Design review of an antibody Fv against a DUF4362 protein

The target is a DUF4362 domain-containing protein from Desulfitobacteriaceae, possibly one domain of it: MSLTACSALFPYYSSNKAIENGDVVVSGSKIYNIDKLDKFIDSINRGEKTKVQIDKYNIKNNPAMYIIEFDGKLLSYSFARPSDDDSKDILAGVNPEIEKASREENEDGINYYLTDNRGVKTCIFTVPK

The starting Fv, numbered sequentially along its heavy (H:) and light (L:) chains: VH: QVQLQESGPGLVKPSQTLSLTCTVSAYEQSLDDLWNWIRQHPGKGLEWIGYIDYSDTTNYNPSLKSRVTISRDTSKNQFSLKLSSVTAADTAVYYCARADIFDYIDSWGQGTTLTVSS VL: DIQMTQSPSSLSASVGDRVTITCRASQNIYYNLAWYQQKPGKVPKPLIYSASELESGVPSRFSGSGSGTDFTLTISSLQPEDVATYFCHQYSLNQSTFGAGTKLELK

Backbone model:
């Protein structure tokens, strides 16, 4: 079973279900399945196809869901909020070529970055201190 | 804390294109940020114009959509609004603002007044 | 498109009064509503998000309620510094619409 496709079609995708499916989940102050994000970073740096789903739940327990796929060269982003009725998975305008991925600790916590072939860094996740 | 500052010409003639820029302090590109333009007409309420996200995906107010372009320049920590074919009805205070991924606006710029006058 | 009807358009009250301001959405917006305070000559300031959640630093005399189409901002005991215009803001369905505002003044 696809861990994310079936869940994305429901009007409600609970954080418990997301955790069971192996998504990286932020709910309240807790982060679940962070090892999946570490593996995603490592796979990108080895040039290997990989994907990760990151679900961030607001105070009303509704998710914002990111699916990030790397095909070995190019990145695809999908973003959805199921409560919006018209949520779309669109990586508009640019499919960046990813040069590297990194994990950097600073005063805010541990930040996960993707750096594209233009040198642009995008923060895809922060583990707060 | 992110800080936003609008800049623009102050006065524009009818039929021209208005161009505004928002400079963002401590800008770091993130999946979670929505960069908005909002305006407030004299003596009236607020009107949302649109936003742009990290991937350059835009979402515009349907009533303005045919005249609006929002763009980013991450090398300058800026995002911009262009509104074409302006009329006196476009006279307003223009704000740039940050919203979270749930579209809640948590930070506003200072606002800049734009007057459309012949 | 979603229309927001905010009432009253203006309101006078005394210090200590309970003040209630309402917004009605033309269609179900679930809980996707915020309240903003704009003092004269100032930029809007967020007060409440997700219909009922108080923004950090906002005094506890402010509260929000409602879901679906009917929403209320309440000030339990009006203070002089609460003189402002208040706006509701819906952000459902990838749209953003503001109410027309309620100008709150002291008697």
């Amino acid at each position: 079973m696809s861990l994310t496709a079936c869940s994305a079609l429901f009007p409600y995708y609970s954080s418990n279900k997301a955790i069971e499916n192996g998504d990286v989940v932020v709910s309240g102050s807790k982060i679940y399945n962070i090892d999946k994000l570490d593996k995603f970073i490592d796979s990108i740096n080895r040039g290997e196809k990989t994907k990760v789903q990151i679900d961030k739940y607001n105070i009303k327990n509704n998710p914002a869901m990111y699916i990030i796929e790397f095909d070995g060269k190019l990145l695809s982003y999908s973003f959805a909020r199921p409560s919006d009725d018209d949520s779309k998975d669109i990586l508009a305008g640019v499919n960046p070529e990813i040069e590297k991925a990194s994990r950097e600790e600073n005063e805010d916590g541990i930040n996960y970055y993707l750096t594209d072939n233009r040198g642009v860094k995008t923060c895809i996740f922060t583990v707060p201190k | 804390q992110v800080q936003l500052q609008e800049s623009g010409p102050g006065l524009v003639k009818p039929s021209q294109t208005l161009s505004l820029t928002c400079t963002v302090s401590a800008y770091e590109q993130s999946l979670d940020d929505l960069w908005n333009w909002i305006r407030q007409h004299p003596g009236k309420g607020l009107e949302w114009i649109g936003y742009i996200d990290y991937s350059d995906t835009t979402n515009y107010n349907p009533s303005l959509k045919s005249r609006v372009t929002i763009s980013r320049d991450t090398s300058k920590n800026q995002f911009s609004l262009k509104l074409s074919s302006v009329t006196a009805a476009d006279t307003a205070v223009y704000y740039c603002a940050r919203a979270d991924i749930f579209d809640y606006i948590d930070s506003w710029g200072q606002g800049t007044t734009l007057t459309v006058s012949s | 498109d979603i229309q927001m009807t905010q009432s009253p358009s203006s309101l006078s009250a005394s210090v200590g009064d309970r003040v209630t301001i309402t917004c009605r959405a033309s269609q179900n917006i679930y809980y996707n509503l915020a309240w903003y305070q704009q003092k004269p000559g100032k930029v809007p300031k967020p007060l409440i998000y997700s219909a009922s959640e108080l923004e950090s630093g906002v005094p506890s005399r402010f509260s929000g309620s409602g879901s679906g189409t009917d929403f209320t901002l309440t000030i339990s005991s009006l203070q002089p510094e609460d003189v402002a215009t208040y706006f509701c803001h819906q952000y459902s369905l990838n749209q953003s619409t503001f109410g027309a505002g309620t100008k709150l003044e002291l008697k």

Every structure and binding outcome here comes from prediction, and none has been measured.

Round 1. The changes are H:I101D/L:Y31S. H:I101 rests against target residues A64, Y66 and F79 (target residues carry no prefix), and its backbone hydrogen-bonds to R81; L:Y31 touches K60. Predicted affinity decreases sharply, and the parent sequence stays. No reliable pose emerges. Placing a carboxylate against a hydrophobic patch is a plausible cause, though neither change is isolated.

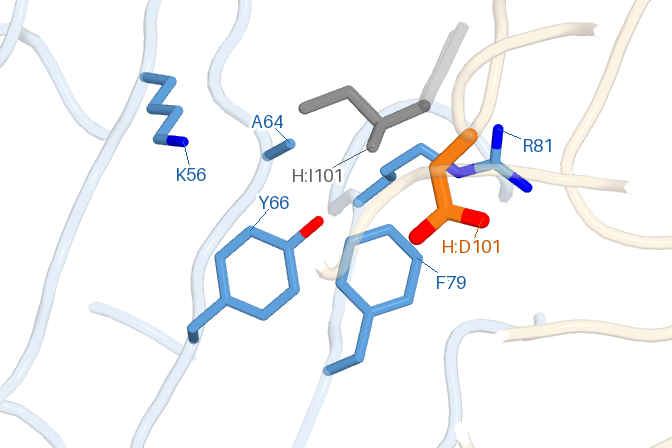
H:I101D near Y66, F79 and R81, with the old side chain gray, the new one orange and target residues blue. Only one of the repeated predictions is pictured each time, with dashes for its possible hydrogen bonds; the text follows the consensus of the predictions, so the two can differ.

Round 2. H:L31I/L:S52D alters a leucine lying among Y66, I68, Y77 and I124, and a serine hydrogen-bonded to K60. The pair ranks higher and becomes the parent sequence. H:I31 loses I68 but keeps the rest, including a backbone hydrogen bond to C123, while L:D52 forms a salt bridge with K60. Either charge pairing or isoleucine's preference for an extended backbone could contribute.

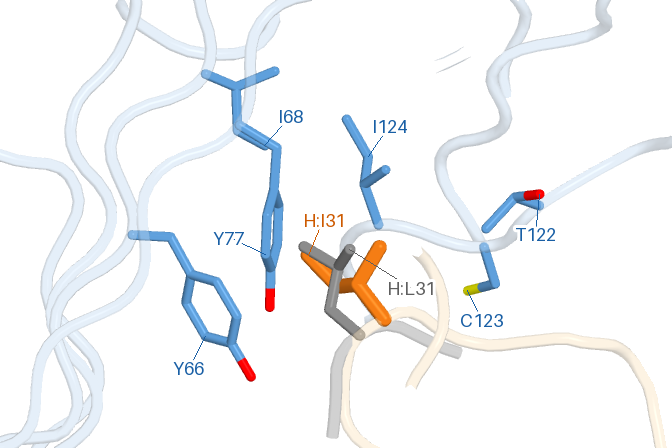
H:L31I among Y66, Y77, C123 and I124.

Round 3. In H:Y54F/H:T57V, the original tyrosine contacts Y77, N95 and T122, and the threonine hydrogen-bonds to the A92 backbone. Computed binding holds about level, so neither change is kept. H:F54 retains the same neighbors and H:V57 meets L91, suggesting that neither hydroxyl is essential.

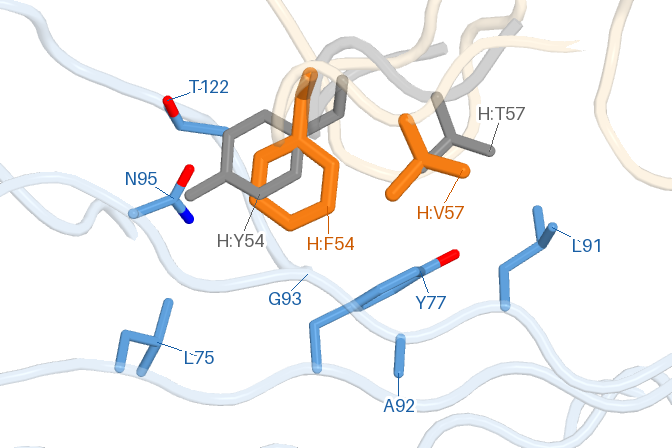
H:Y54F/H:T57V with Y77, L91, N95 and T122.

Round 4. H:E28M/H:D32Y/H:F102K replaces, respectively, a hydrogen-bond partner of Y113, an acid bonded to K56 and Y66, and a ring against N58, P63 and A64. The set is computed to be unfavorable and is dropped. In a shifted pose, H:M28 has no stable contact, H:Y32 lies against K56, Y66 and I124, and H:K102 moves to F79 and D89. Losing the K56 salt bridge or the phenyl ring may outweigh the new packing.

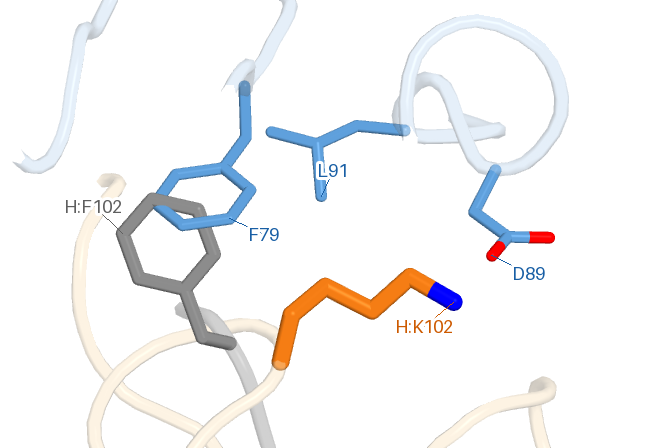
H:F102K beside F79, D89 and L91.

Round 5. H:D53Y/L:Y49E involves two residues that only graze the target, at L91 and I59 respectively. The ranking is essentially unchanged, and the parent sequence stands. H:Y53 settles against L91, while framework residue L:E49 makes no lasting contact. The added packing brings no evident net benefit.

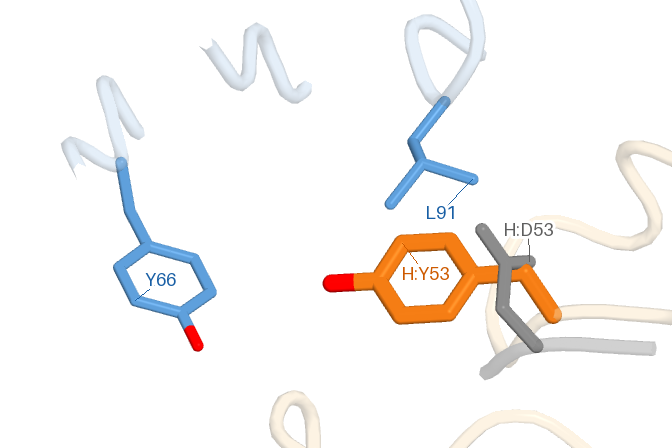
H:D53Y with Y66 and L91.

Round 6. H:Q29V/H:I31M changes two residues whose backbones hydrogen-bond to C123. H:Q29 also bonds to T122, and H:I31 contacts Y66, Y77 and I124. Computed binding goes down steeply, and both changes are discarded. With no dependable pose, the cause is uncertain; a longer, more flexible methionine might unsettle the backbone pairing.

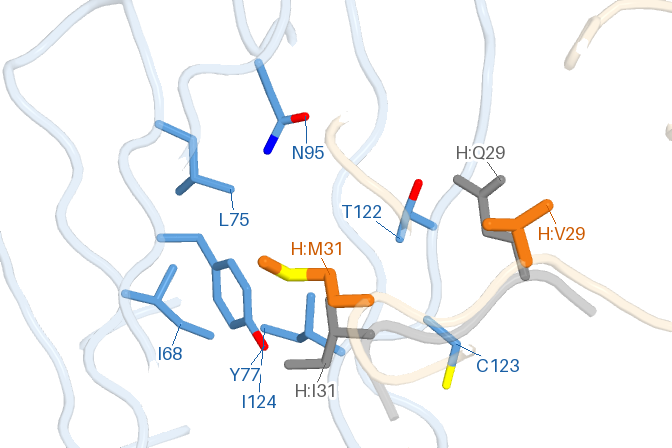
H:Q29V/H:I31M near Y77, T122, C123 and I124.

Round 7. Before H:S30R/L:N32Y, the serine brushes T122 and C123, and the asparagine has no consistent partner. Predicted affinity increases, and both changes enter the parent sequence. The pose shifts, with H:R30 lying along C123 and hydrogen-bonding to T126, and L:Y32 resting on R81 and bonding to the P82 backbone. The longer side chains probably span gaps that the short ones leave open.

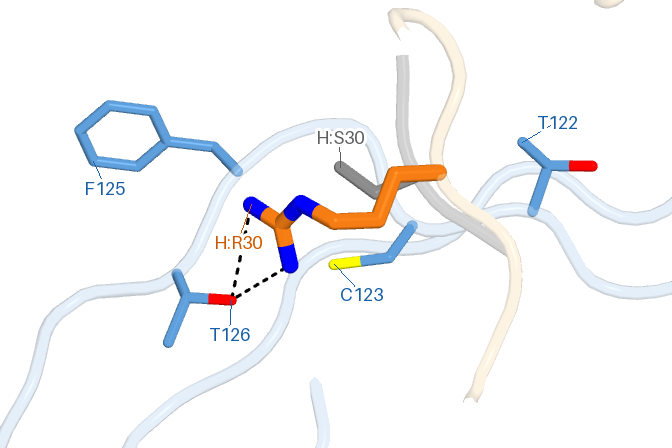
H:S30R beside C123, F125 and T126.

Round 8. H:Y54N/L:S92D replaces a ring contacting Y77, N95 and T122, and a serine at the fringe of R81 and D89. The variant ranks far lower and is set aside. It docks differently, with H:N54 disengaged and L:D92 against N58 and I59. Since phenylalanine is tolerated in round 3, losing the ring is a reasonable suspect, though the new acid may also matter.

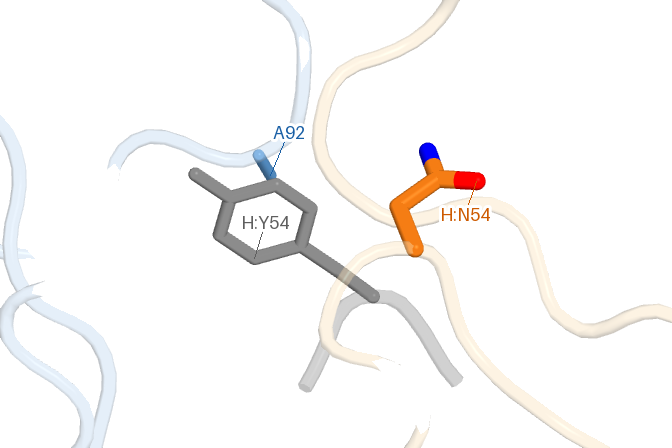
H:Y54N with target residue A92.

Round 9. With H:E28I/L:Y30D, the outgoing glutamate hydrogen-bonds to Y113 and the tyrosine lies along P82, S83 and D84. The pair is expected to make little difference and is not adopted. Neither replacement holds a contact, but the pose adjusts and H:Y27 takes up Y113, which may compensate.

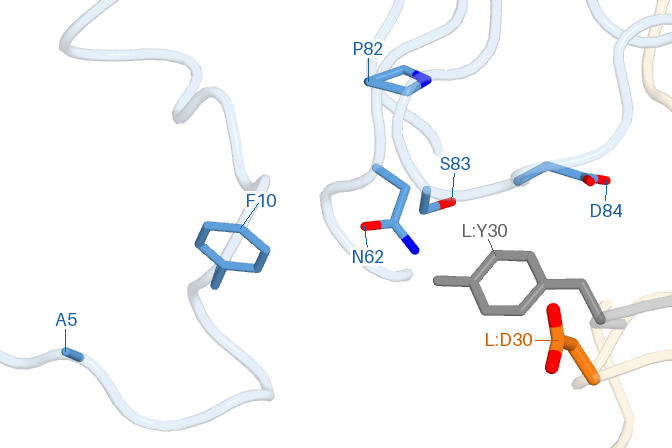
L:Y30D near P82, S83 and D84.

Round 10. The changes are H:S55G/H:T57V/H:I101V. H:S55 hydrogen-bonds to Y77, H:T57 now lacks a stable contact, and H:I101 touches Y66, F79 and L91. Computed binding goes up, and all three carry forward. H:G55 keeps the backbone bond to Y77, H:V57 skims the surface, and H:V101 retains F79 and L91. Nearby, H:I31 regains Y77 and H:D32 its hydrogen bond to Y66, so trimming bulk may let neighboring residues seat better.

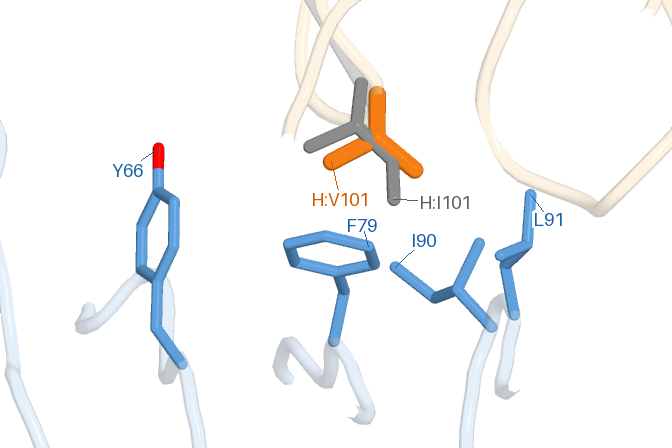
H:I101V among Y66, F79 and L91.

Round 11. H:G55S/H:F102I/L:S92T alters the glycine bonded to Y77 and two residues whose backbones bond to R81. H:F102 by now also contacts A64, Y66, F79, A80 and I90. This combination is expected to hurt, and the parent sequence is retained. H:S55 turns to G93 and N95, while H:I102 and L:T92 scarcely reach the target. Loss of the broad aromatic contact is a likely cause, although the changes are not separated.

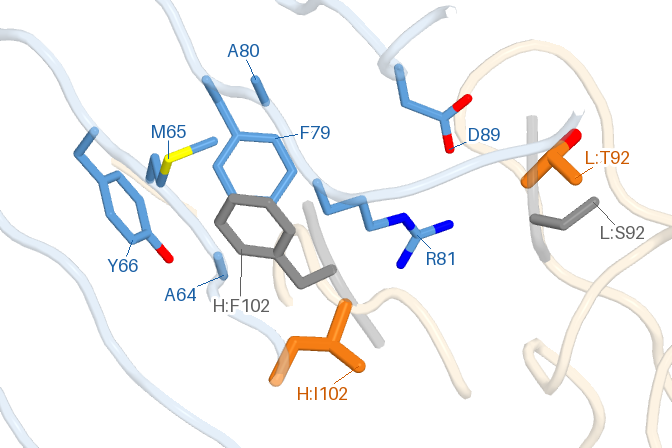
H:F102I/L:S92T with A64, Y66, F79 and R81.

Round 12. L:Y30A/L:Y31G removes two rings, the first hydrogen-bonded to S83 and D84, the second to N58 and N62. Predicted affinity stays about the same, and the tyrosines remain. Neither small residue engages the target, which suggests that these polar contacts add little over hydrogen bonding to water.

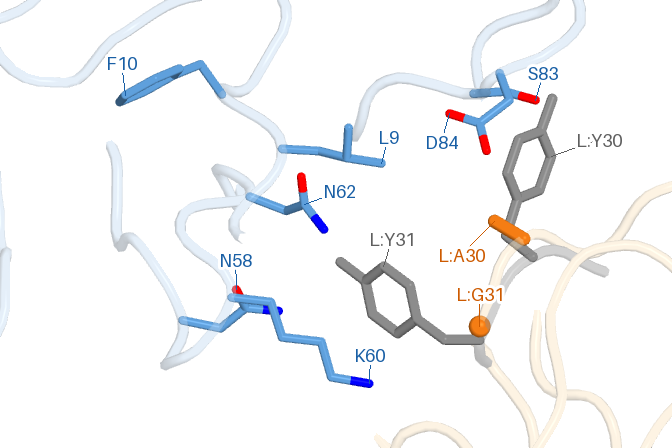
L:Y30A/L:Y31G near N58, N62, S83 and D84.

Round 13. L:Y30D/L:D52F/L:L93I changes the tyrosine on S83 and D84, an acid paired with K60, and a leucine just reaching R81. The variant ranks alongside the parent sequence and is not kept. L:I93 gains A80, D89, I90 and L91, but L:D30 sits near the like-charged D84. L:F52 leans on K60, which loses both its salt bridges. Gains and losses may cancel.

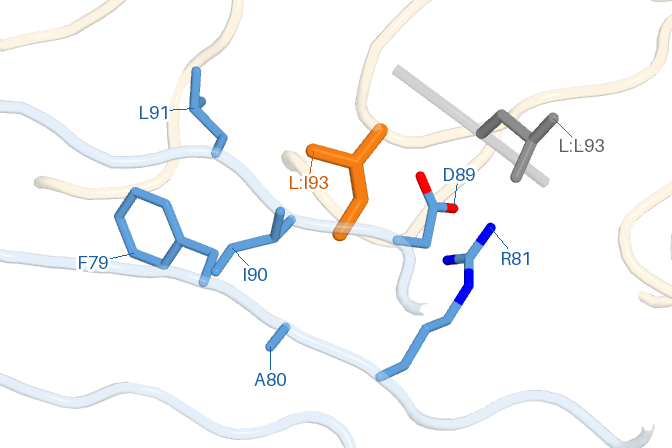
L:L93I beside A80, D89, I90 and L91.

Round 14. H:Q29I/H:Y54F removes side-chain hydrogen bonds to T122 and N95, respectively. The effect is computed to be roughly neutral, leaving the parent sequence in place. H:I29 preserves the backbone bond to C123, and H:F54 contacts L75, Y77, N95, I98 and T122. Again the ring appears to matter more than its hydroxyl.

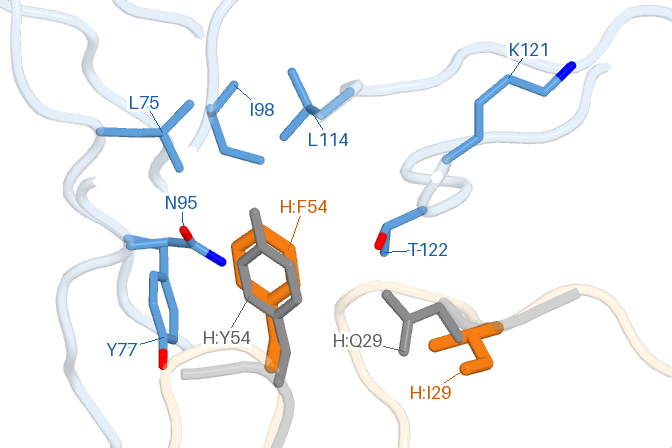
H:Q29I/H:Y54F with L75, Y77, N95 and T122.

Round 15. In H:Q29P/L:S92G, the glutamine starts out bonded to T122 and C123, and the serine to R81. Computed binding hardly moves, and neither change carries forward. H:P29 and L:G92 keep their backbone bonds to C123 and R81, which probably explains why the original side chains are dispensable.

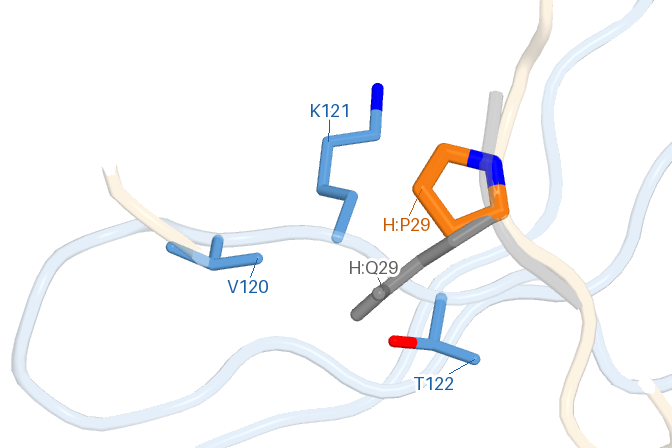
H:Q29P beside V120, K121 and T122.

Round 16. H:I31F/H:V57W/L:Y30L replaces the isoleucine against Y77, F79 and I124, a marginally contacting valine, and the tyrosine on S83 and D84. Predicted affinity decreases, and the set is dropped. H:F31 reaches Y66 and I68 but leaves Y77, and H:D32 loses its hydrogen bond to Y66. H:W57 stays peripheral, and L:L30 touches only S83. The larger ring at H:31 may crowd its site, though it is not tested alone.

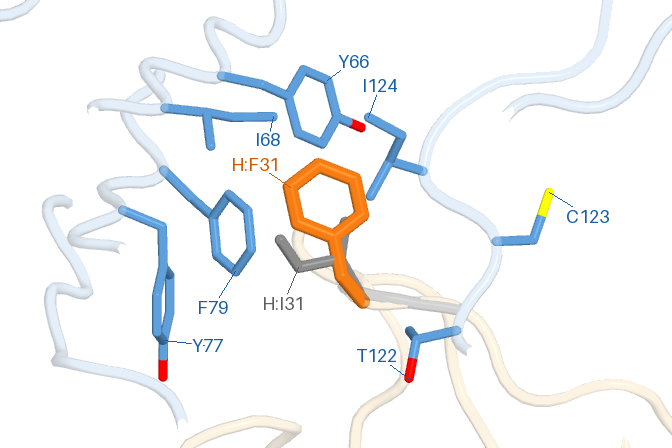
H:I31F among Y66, I68, F79 and I124.

The best design is the round 10 sequence, which ranks far higher than the start in predicted binding: VH: QVQLQESGPGLVKPSQTLSLTCTVSAYEQRIDDLWNWIRQHPGKGLEWIGYIDYGDVTNYNPSLKSRVTISRDTSKNQFSLKLSSVTAADTAVYYCARADVFDYIDSWGQGTTLTVSS VL: DIQMTQSPSSLSASVGDRVTITCRASQNIYYYLAWYQQKPGKVPKPLIYSADELESGVPSRFSGSGSGTDFTLTISSLQPEDVATYFCHQYSLNQSTFGAGTKLELK

It carries H:S30R/H:L31I/H:S55G/H:T57V/H:I101V and L:N32Y/L:S52D, and its interface is modelled with confidence.

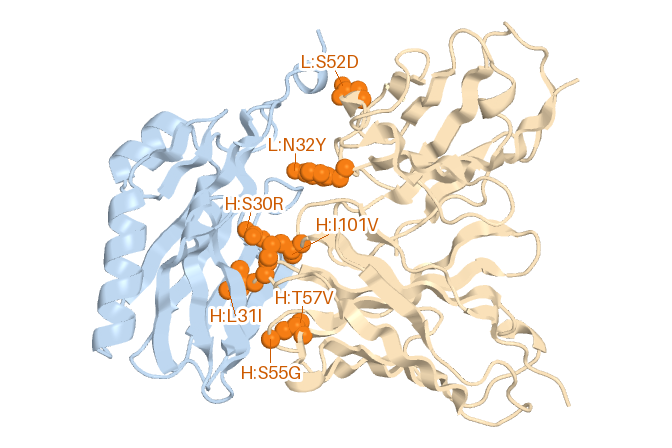
The final complex, with the target pale blue, the binder pale orange and side chains that differ from the start as orange spheres.

The predictions favor a binder that pairs its CDR-H1 backbone with C123 and covers the hydrophobic strand surface around Y66, Y77, F79, L91 and I124. They prefer isoleucine at H:31, a compact hydrophobic residue at H:101, and aromatic rings at H:54 and H:102, with H:D32 bonding to Y66. Around this core, the favored combinations include glycine at H:55, arginine at H:30 reaching T126, tyrosine at L:32 against R81, and an acid at L:52 facing K60. The side chains at H:28, L:30 and L:31 look more permissive, as does H:29 when its backbone bond survives.

The predictions disfavor combinations that put charge at H:101 or H:102, remove the ring at H:54 or H:102, or place methionine or phenylalanine at H:31. Each of these preferences is inferred from changes made together.